# Nanobody substitutions against a bacterial ester cyclase

The nanobody covered a mixed surface of helices and loops on its target, a bacterial ester cyclase. A helix rich in leucine and methionine formed a greasy patch with a neighbouring loop, while another loop and helix offered more polar groups.

Target sequence: MSDRRQLLMDFMEQVWNLGEENAVDRYLADAYVIYHDPGDPWHGKTLGREAFKHRLRTSRAPFRDQRFTIANSVCENDTVAICWTWLGTHVGDLPGFPATGRTIAMSGITFYFFDADDRLTGHWQAVDRLGVMMQLRA

Starting nanobody: EVQLVESGGGLVQPGRSLTLSCAASGSSIASKLNGWYRQAPGKQRELVAAILGDRTGYADSVKGRFTISRDNAKNSIYLQMNSLRPEDTALYYCARVLIGGALITYWGQGTQVTVSS

This is the structural model for those sequences.
């Protein structure tokens, strides 16, 4: 019970907050399903570990000092759900969105799923991506 | 590949209305973050309106006058522009923004809206 909650907290810190790509191999199953994540390029897709590392790298690239903060979590059976906030400084240029140097704020709720070997198999996520788009300025 | 094609721009008098359309191809608009941006001469491109599913957001300068909508069956996004003002004159761009694993933007070529007496 608490083991999966701690595993998820460590995953969020090592993989998402620190960007340690090699840590992905310790936490993910061979296939990772993104069941629901509207606005994410990989919504509805299944990723292998290398594809997940690519997703991690590309999502972090436009930002500096990015950090997820977990506001609360609940754990039941094979599922850990978190509500979180995220801050990041927009430093990477994108077509139509020159780097602004502004702090961008995001929040969301994610259900993470585990297999019997305590490896992550996917997520169901709602993220305030409309709010993020409203913060992006050319 | 994702392609976005805008239409419906033109020259109109102040106080009149226009509807802009954005036809998407190569990928469904469902579950995607889409929007309209505009760029007036000498100014930065600015967000006008955004839509994700049934949720919408608007720039303060257009609230109450502009309405964004979608038609999933036609794979199209619309911008209804009412009570047009000279300051709405701009090149209007349809955009799709993918946020999460990456921050990716796709742009149309733009459609000109000119509000002038």
């Amino acid at each position: 019970m608490s083991d999966r909650r701690q595993l998820l907290m460590d995953f969020m810190e090592q993989v998402w907050n620190l960007g340690e790509e090699n840590a992905v191999d310790r936490y993910l199953a061979d296939a990772y399903v993104i069941y629901h994540d509207p606005g994410d390029p990989w919504h509805g897709k299944t990723l292998g570990r290398e594809a997940f590392k690519h997703r991690l790298r590309t999502s972090r690239a436009p930002f500096r000092d990015q950090r997820f903060t977990i506001a609360n979590s609940v754990c039941e059976n094979d599922t850990v759900a978190i509500c979180w906030t995220w801050l990041g400084t927009h430093v990477g240029d994108l077509p139509g969105f020159p780097a602004t140097g502004r702090t961008i704020a995001m929040s969301g709720i994610t259900f993470y799923f585990f297999d019997a070997d305590d490896r992550l198999t996917g997520h169901w996520q709602a993220v305030d991506r409309l709010g993020v788009m409203m913060q992006l300025r050319a | 590949e994702v392609q976005l094609v805008e239409s419906g721009g033109g020259l109109v008098q102040p106080g009149r209305s226009l509807t802009l359309s954005c036809a998407a191809s190569g990928s469904s608009i469902a579950s995607k973050l889409n929007g309209w941006y505009r760029q007036a001469p000498g100014k930065q491109r600015e967000l006008v309106a955004a839509i994700l599913g049934d949720r919408t957001g608007y720039a303060d300068s257009v609230k109450g006058r502009f309405t964004i909508s979608r038609d999933n069956a036609k794979n199209s996004i619309y911008l209804q522009m009412n009570s047009l003002r000279p300051e709405d004159t701009a090149l209007y761009y349809c955009a799709r923004v993918l946020i999460g694993g990456a921050l990716i933007t796709y742009w149309g070529q733009g459609t000109q809206v000119t509000v002038s007496s």

All the structures and binding effects here were predicted by computation, and none was measured. Numbering runs sequentially along each chain rather than following an antibody scheme. Each mutant was built on the baseline, meaning the best design up to that point, and every substitution was in the binder.

## CDR3 and the binding face around it

The first mutant combined Gly57 to Glu in CDR2 with Ala102 to Ser in CDR3. Gly57 had grazed target Leu130 and Met134, while Ala102 had rested on target Trp42 and Thr58. Honestly, the prediction looked like a step backward. No reliable pose emerged. A hydroxyl beside the tryptophan or a charge beside the greasy helix could have been responsible, but the pairing did not separate them.

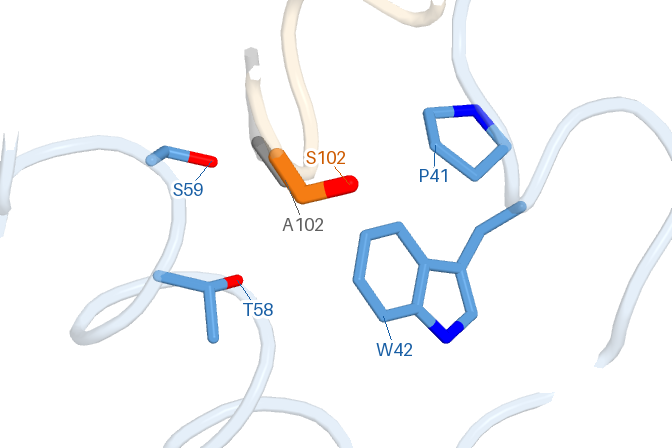
Ala102 to Ser near target Trp42 and Thr58, with the old side chain gray, the new one orange and target residues blue. In every panel, a dashed line is a polar contact in that particular model; the text follows the consensus of the predictions, so the two can differ.

Next came Leu98 to Gln with Ile99 to Tyr, both in CDR3. Leu98 had leaned on target Pro41. Ile99 had packed against target Arg129 and Val132, its backbone hydrogen bonding to target Gly39 and Arg129. The variant was predicted to lower affinity. Its placement was uncertain, so I could only suspect that glutamine was too polar for the proline or tyrosine too large for the space.

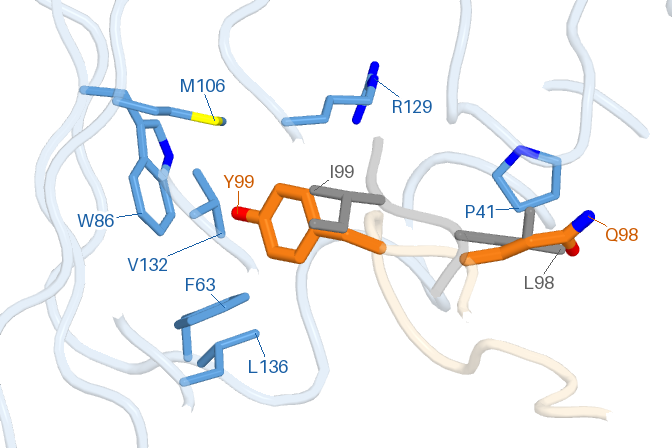
Leu98 to Gln and Ile99 to Tyr, with target residues including Pro41, Arg129 and Val132.

Leu33 to Phe changed a CDR1 residue that had sat against target Arg129, Leu130 and Met133. The computed verdict was detrimental. The mutant could not be placed with confidence, perhaps because a rigid ring fitted the helix surface less well than leucine.

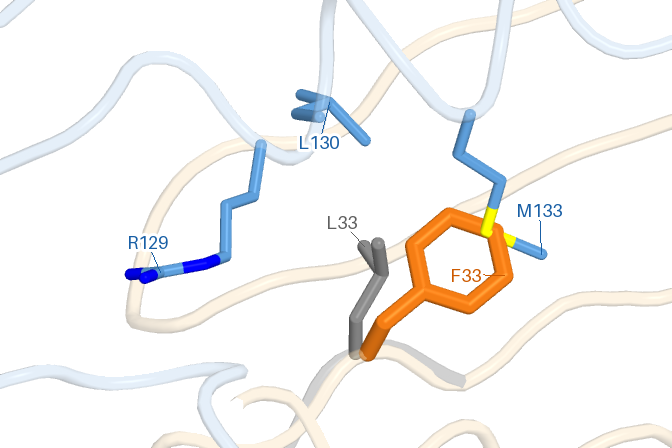
Leu33 to Phe laid onto the earlier design's pose, beside target Arg129, Leu130 and Met133.

Thr105 to Val altered a CDR3 residue that had touched target Phe97. In the model, this one looked like an improvement, and it became the baseline. Valine kept the same contact. It has nearly threonine's shape, with a methyl replacing the hydroxyl, so it probably gave the aromatic ring a more suitable nonpolar neighbour.

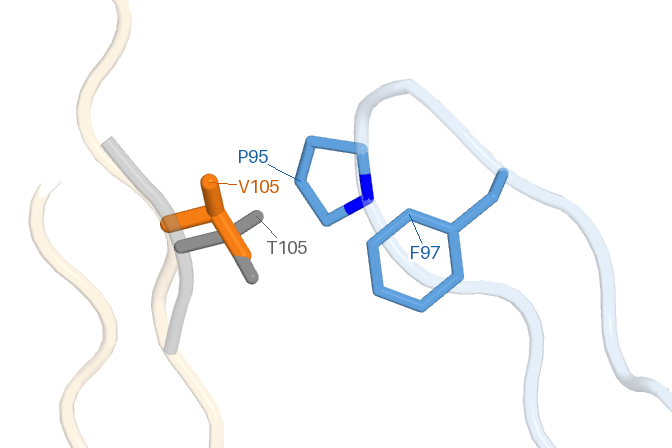
Thr105 to Val beside target Pro95 and Phe97.

## The hydrophobic helix and its neighbouring loop

In CDR2, Leu52 to Ile came with Thr56 to Val. Leu52 had brushed target Pro38, Arg129 and Leu130, and Thr56 had just reached Leu130. The variant was predicted to enhance affinity, and both substitutions were carried forward. The new residues only skimmed target Leu130, so the contacts neither explained the gain nor showed which substitution supplied it.

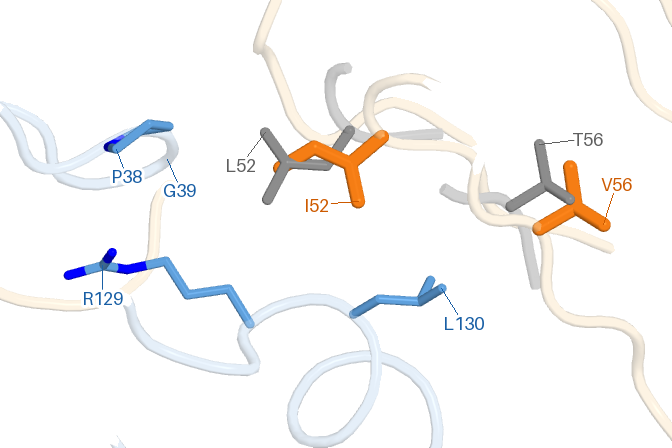
Leu52 to Ile and Thr56 to Val, with target Pro38, Gly39, Arg129 and Leu130.

Leu103 to Val shortened a CDR3 side chain that had lain against target Pro62, Leu94 and Leu136. The modelled verdict was beneficial, and valine joined the baseline. It sat on target Leu94, Pro95 and Phe97. Binder Val97 and Ile99 also gained contact with target Phe97, and binder Leu98 with target Gly39. In exchange, Ile99 stopped packing against target Arg129 and Val132, and binder Gly100 lost a backbone hydrogen bond to target Ser59. The benefit may have come from the whole loop resettling.

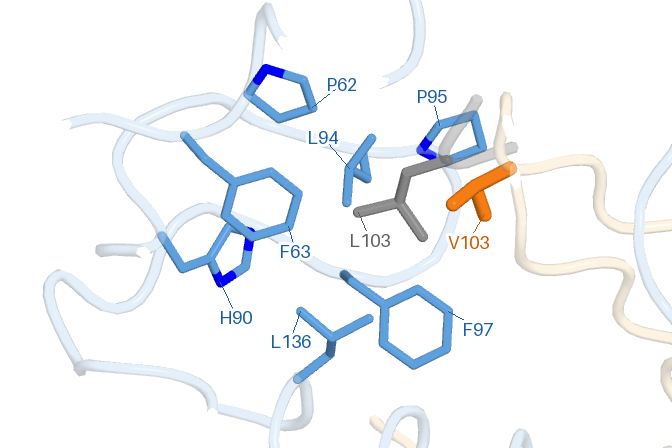
Leu103 to Val among target residues including Pro62, Leu94, Pro95, Phe97 and Leu136.

Asn34 to Met in CDR1 was paired with Ile52 to Asp in CDR2. Asn34 had made no lasting target contact, while Ile52 in this baseline had rested on target Leu130. Honestly, the pair looked like a predicted improvement, and both were kept. Met34 grazed target Met133, Asp52 lightly touched target Arg129 and Leu130, and binder Leu33 lost its packing against Arg129. An acid near the arginine or a nonpolar residue near the methionine might have helped, but neither was tested alone.

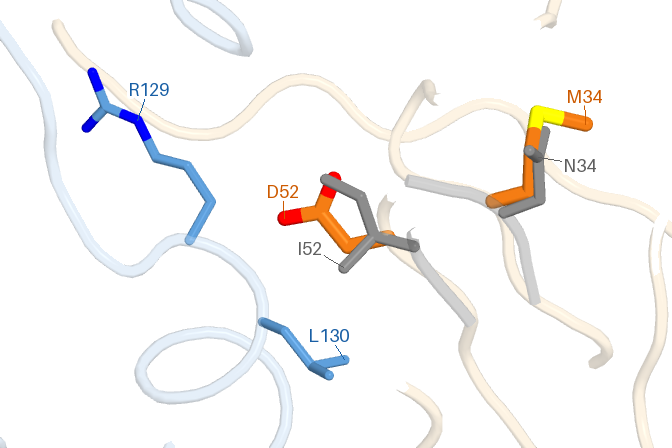
Asn34 to Met and Ile52 to Asp, with target Arg129 and Leu130.

Leu33 to Pro came with Asp52 to Asn. Leu33 had covered target Leu130 and Met133, and Asp52 had skirted target Arg129 and Leu130. The prediction classed this variant as strongly affinity-lowering. There was no trustworthy pose to inspect. Proline removes a backbone NH and could have distorted the strand, although the lost charge at position 52 might also have mattered.

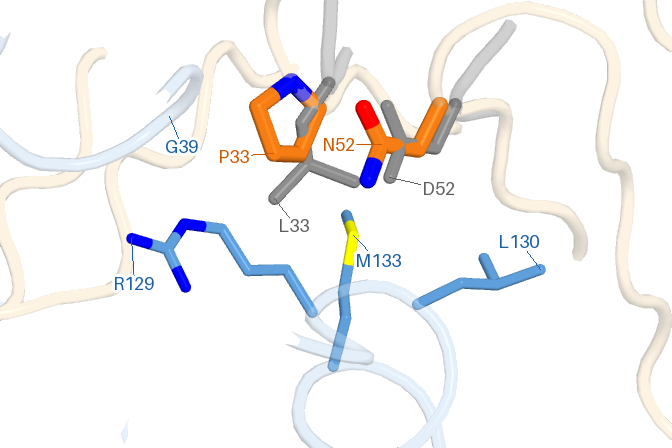
Leu33 to Pro and Asp52 to Asn, with target Gly39, Arg129, Leu130 and Met133.

## The CDR3 tip and the target's polar patch

Tyr58 to Leu in CDR2 accompanied Gly101 to Tyr in CDR3. Tyr58 had brushed target Met134 and Arg137, while the Gly101 backbone had hydrogen bonded to target Asp40, Thr58 and Ser59. The computed verdict was severely detrimental. Leu58 still grazed Met134. Tyr101 packed against target Trp16, Asp40, Trp42, Arg55 and Ser59 and kept the bonds to Asp40 and Ser59, but lost the one to Thr58. Binder Leu33 regained target Arg129. Despite the added contacts, a side chain at 101 may have strained a turn suited to glycine, with the role of Leu58 unresolved.

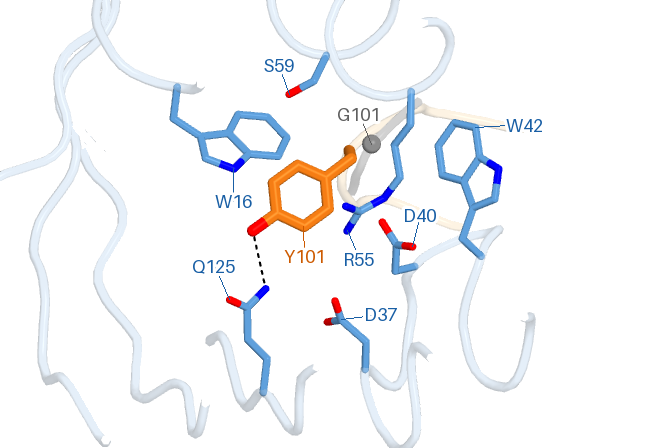
Gly101 to Tyr among target residues including Trp16, Asp40, Trp42, Arg55 and Ser59.

Gly100 to Trp changed the adjacent residue, which had lightly touched target Gly39, Asp40, Pro41, Ser59 and Arg129. In the model, this looked like a big step backward. No dependable pose was found. Most likely there was no room for an indole where the loop ran so close to the target.

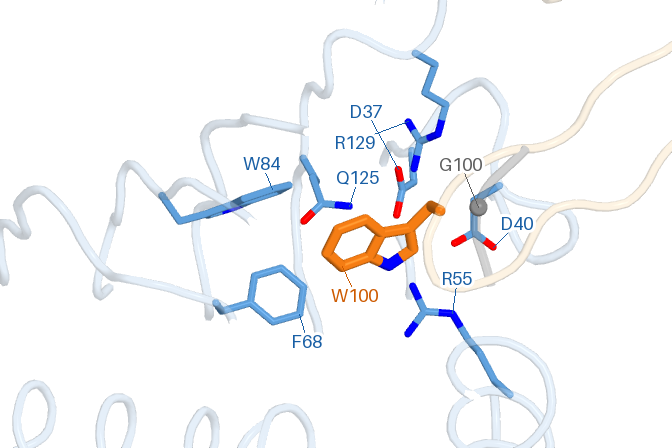
Gly100 to Trp, with target residues including Asp37, Asp40, Arg55 and Arg129.

Gly101 to Asp was combined with Ile104 to Asn. Gly101 had made its backbone bonds to target Asp40, Thr58 and Ser59, and Ile104 had rested on target Pro41. The variant was predicted to lower affinity sharply. Asp101 packed among target Trp16, Trp42, Arg55 and Ser59, forming a salt bridge with Arg55 and further hydrogen bonding with Ser59. However, it lost the Thr58 bond and brought its negative charge close to target Asp40, while Asn104 barely reached Pro41. Repulsion, loop strain or lost nonpolar packing could have outweighed the salt bridge.

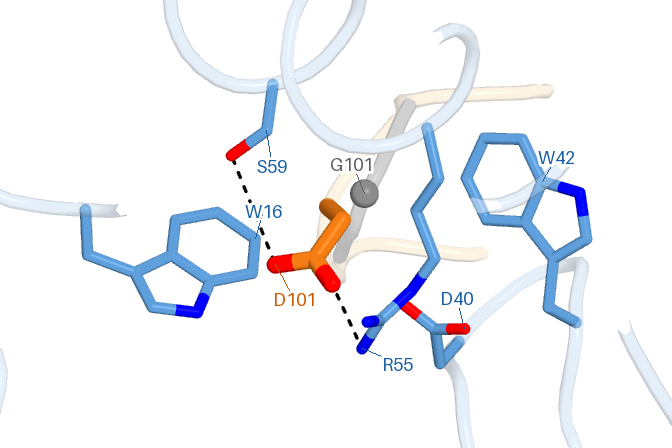
Gly101 to Asp among target Trp16, Asp40, Trp42, Arg55 and Ser59.

Leu33 to Gly came with Ala102 to Ser. Leu33 had lain on target Leu130 and Met133, and Ala102 on target Trp42. The modelled verdict was heavily detrimental. Ser102 kept its Trp42 contact, but Gly33 only grazed Met133. In the framework, Leu47 lost target Met133 and Arg137, Tyr37 moved from target Gly96 to Phe97, and Gln44 reached target Ala138. Binder Asp52 gained a hydrogen bond to the target Leu130 backbone. Lost helix packing seemed a likely cause, though serine, present in an earlier losing pair too, could not be cleared.

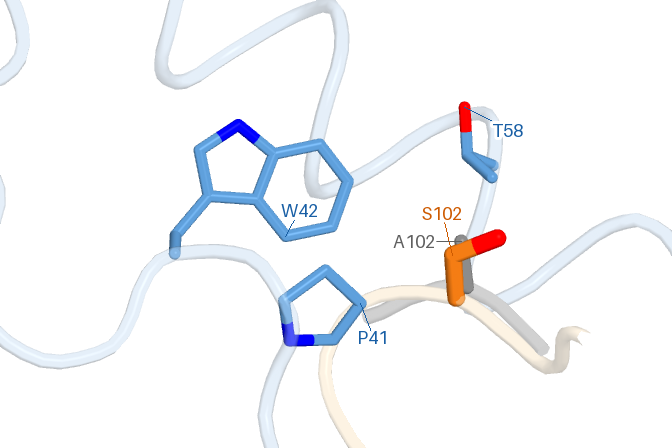
Ala102 to Ser beside target Pro41, Trp42 and Thr58.

Gly100 to Asp replaced the glycine that had skimmed target Gly39, Asp40, Pro41, Ser59 and Arg129. Honestly, the prediction looked like a major step backward. The binding pose was unresolved. Repulsion from target Asp40 was possible, but since neutral tryptophan also fared badly, a need for glycine's small size or flexibility was the simpler reading.

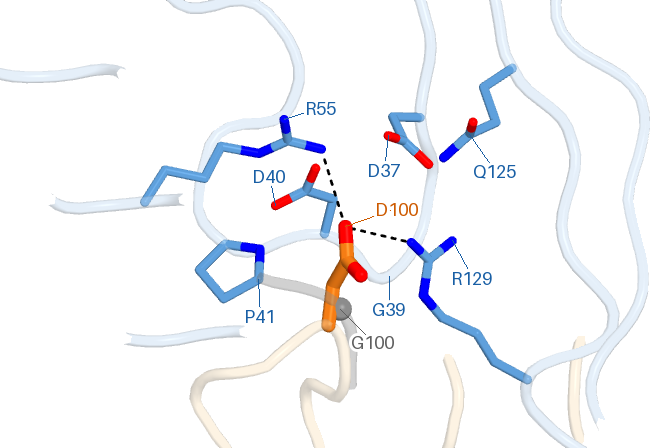
Gly100 to Asp, with target residues including Gly39, Asp40, Pro41 and Arg129.

## The rim and centre of the hydrophobic patch

In CDR2, Asp54 to Gly was paired with Val56 to Thr. Asp54 had lacked a steady target contact, and Val56 had just touched target Leu130. The variant was predicted to preserve affinity, and the baseline stayed unchanged. Gly54 likewise found no steady partner and Thr56 still brushed Leu130, suggesting that these rim positions contributed little.

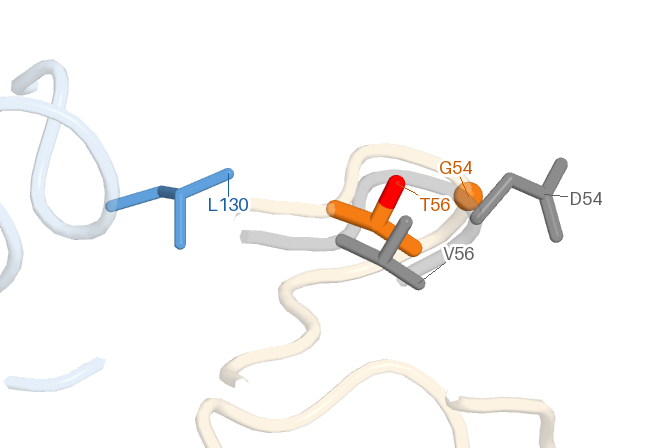
Asp54 to Gly and Val56 to Thr, with target Leu130.

Asp54 to Gly, at the same noncontacting position, was also combined with Val103 to Phe. Val103 had sat on target Leu94, Pro95 and Phe97. The computed verdict was inconsequential, so neither was kept. Gly54 stayed free, while Phe103 touched target Phe63, Leu94, Phe97 and Leu136. Binder Tyr37 gained target Met133, and binder Ile99 traded target Phe97 for Arg129. The site apparently accepted a ring by exchanging one set of contacts for another.

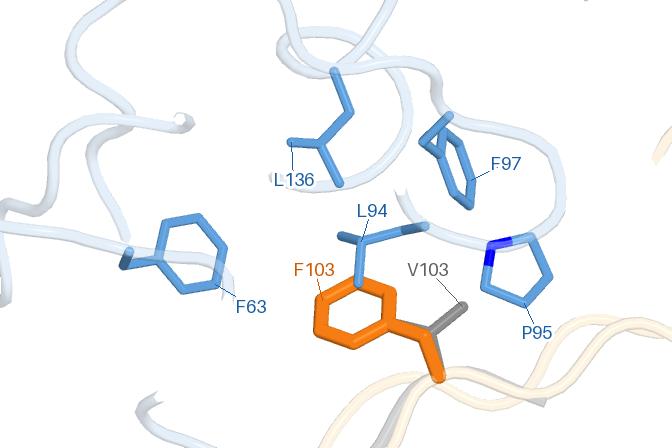
Val103 to Phe among target Phe63, Leu94, Pro95, Phe97 and Leu136.

Gly35 to Val added a side chain where CDR1 had only grazed target Met133. In the model, it looked like a step backward. Val35 did pack against Met133, but binder Leu33, Tyr37 and Val97 lost their packing with target Leu130, Gly96 and Met133, respectively. The added bulk probably wedged these neighbours away from the target.

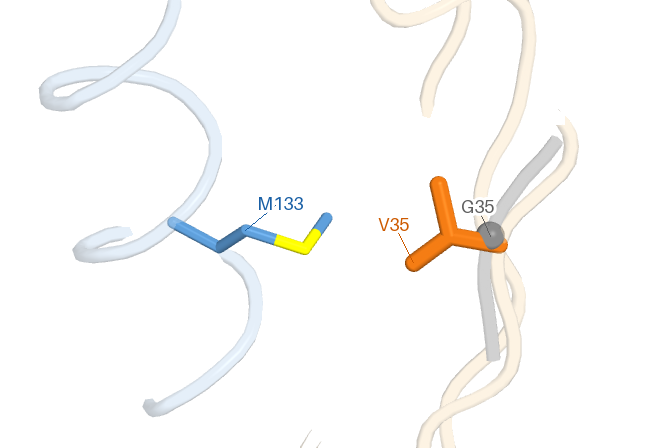
Gly35 to Val beside target Met133.

Leu33 to Gln came with Val97 to Met in CDR3. Leu33 had contacted target Leu130 and Met133, and Val97 had bridged target Phe97 and Met133. The prediction marked this variant as strongly affinity-lowering. Gln33 lay against target Arg129 and Met133, and Met97 kept only Met133. Binder Leu47 lost target Met133, binder Leu98 lost target Gly39, and a Gly101 backbone bond switched from target Thr58 to Ser59. Either the polar amide or the longer methionine may have upset the fit around the helix.

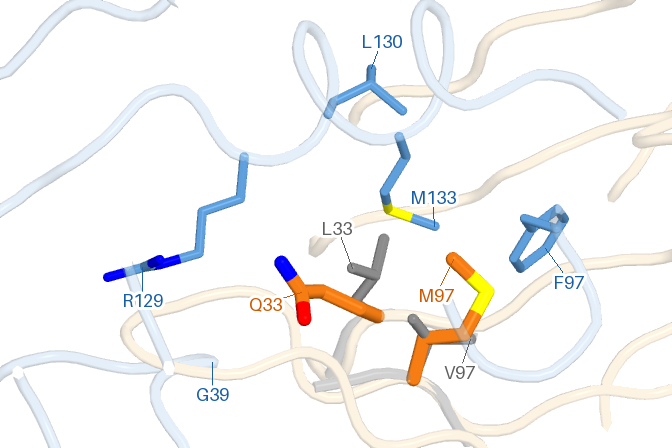
Leu33 to Gln and Val97 to Met, with target residues including Phe97, Arg129, Leu130 and Met133.

Val103 to Leu restored the starting residue where valine had touched target Leu94, Pro95 and Phe97. The modelled verdict was inconsequential, and valine stayed. Leu103 returned to target Pro62, Leu94 and Leu136. Binder Val97 and Ile99 lost target Phe97, binder Leu33 and Ile99 regained target Arg129, and binder Tyr37 shifted from target Gly96 to Met133. Valine's earlier advantage may have depended on positions 34 and 52, which had since changed, but the contacts did not settle that.

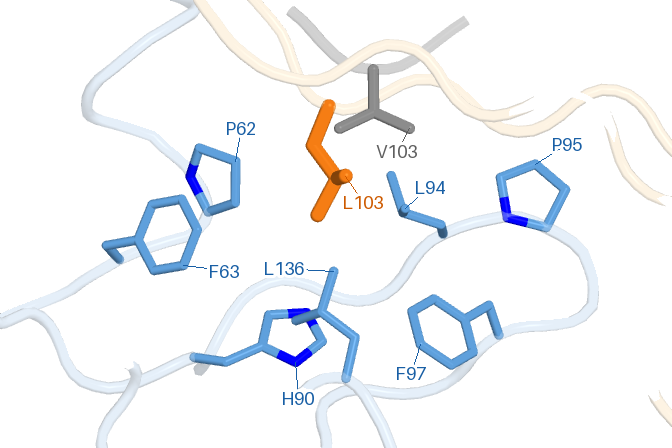
Val103 to Leu among target residues including Pro62, Leu94, Pro95, Phe97 and Leu136.

## The whole interface

The best design carried Asn34 to Met, Leu52 to Asp, Thr56 to Val, Leu103 to Val and Thr105 to Val. It ranked far above the start in the predictions, and its interface was modelled with confidence.

Best design: EVQLVESGGGLVQPGRSLTLSCAASGSSIASKLMGWYRQAPGKQRELVAAIDGDRVGYADSVKGRFTISRDNAKNSIYLQMNSLRPEDTALYYCARVLIGGAVIVYWGQGTQVTVSS

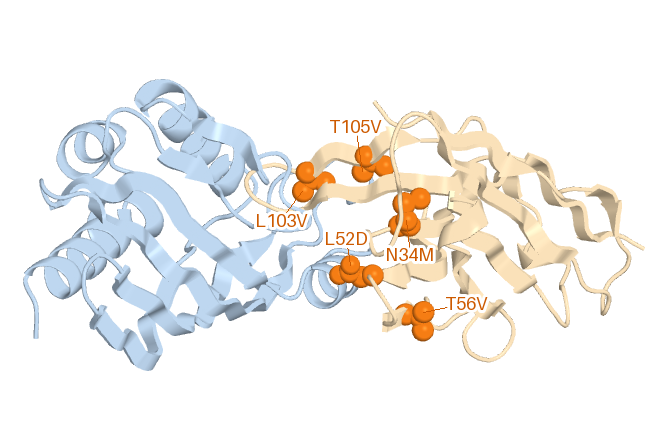
The whole final complex, with the target pale blue, the binder pale orange and side chains that differ from the start as orange spheres.

The predictions favored a closely fitted nonpolar surface over target Leu130, Met133 and Phe97, supplied by binder Leu33, Leu47, Ala50, Val97 and Ile99, with Gly35 leaving room. Valine was preferred to threonine at binder position 105, while 103 accepted valine, leucine or phenylalanine. Met34 and Asp52 were favored as a pair, and positions 54 and 56 seemed permissive. Binder Arg55 formed a salt bridge with target Asp128, though it was never varied.

At the polar patch, the predictions favored backbone hydrogen bonds from binder Ile99 and Gly101, with a compact Gly100, Gly101 and Ala102 tip flanked by Leu98 and Ile104 on target Pro41. The things to avoid were bulk or negative charge at those glycines, crowding at position 35, and replacing Leu33, since every mutant that did so ranked lower. Extra contacts did not help predicted binding when they came at the expense of that close fit.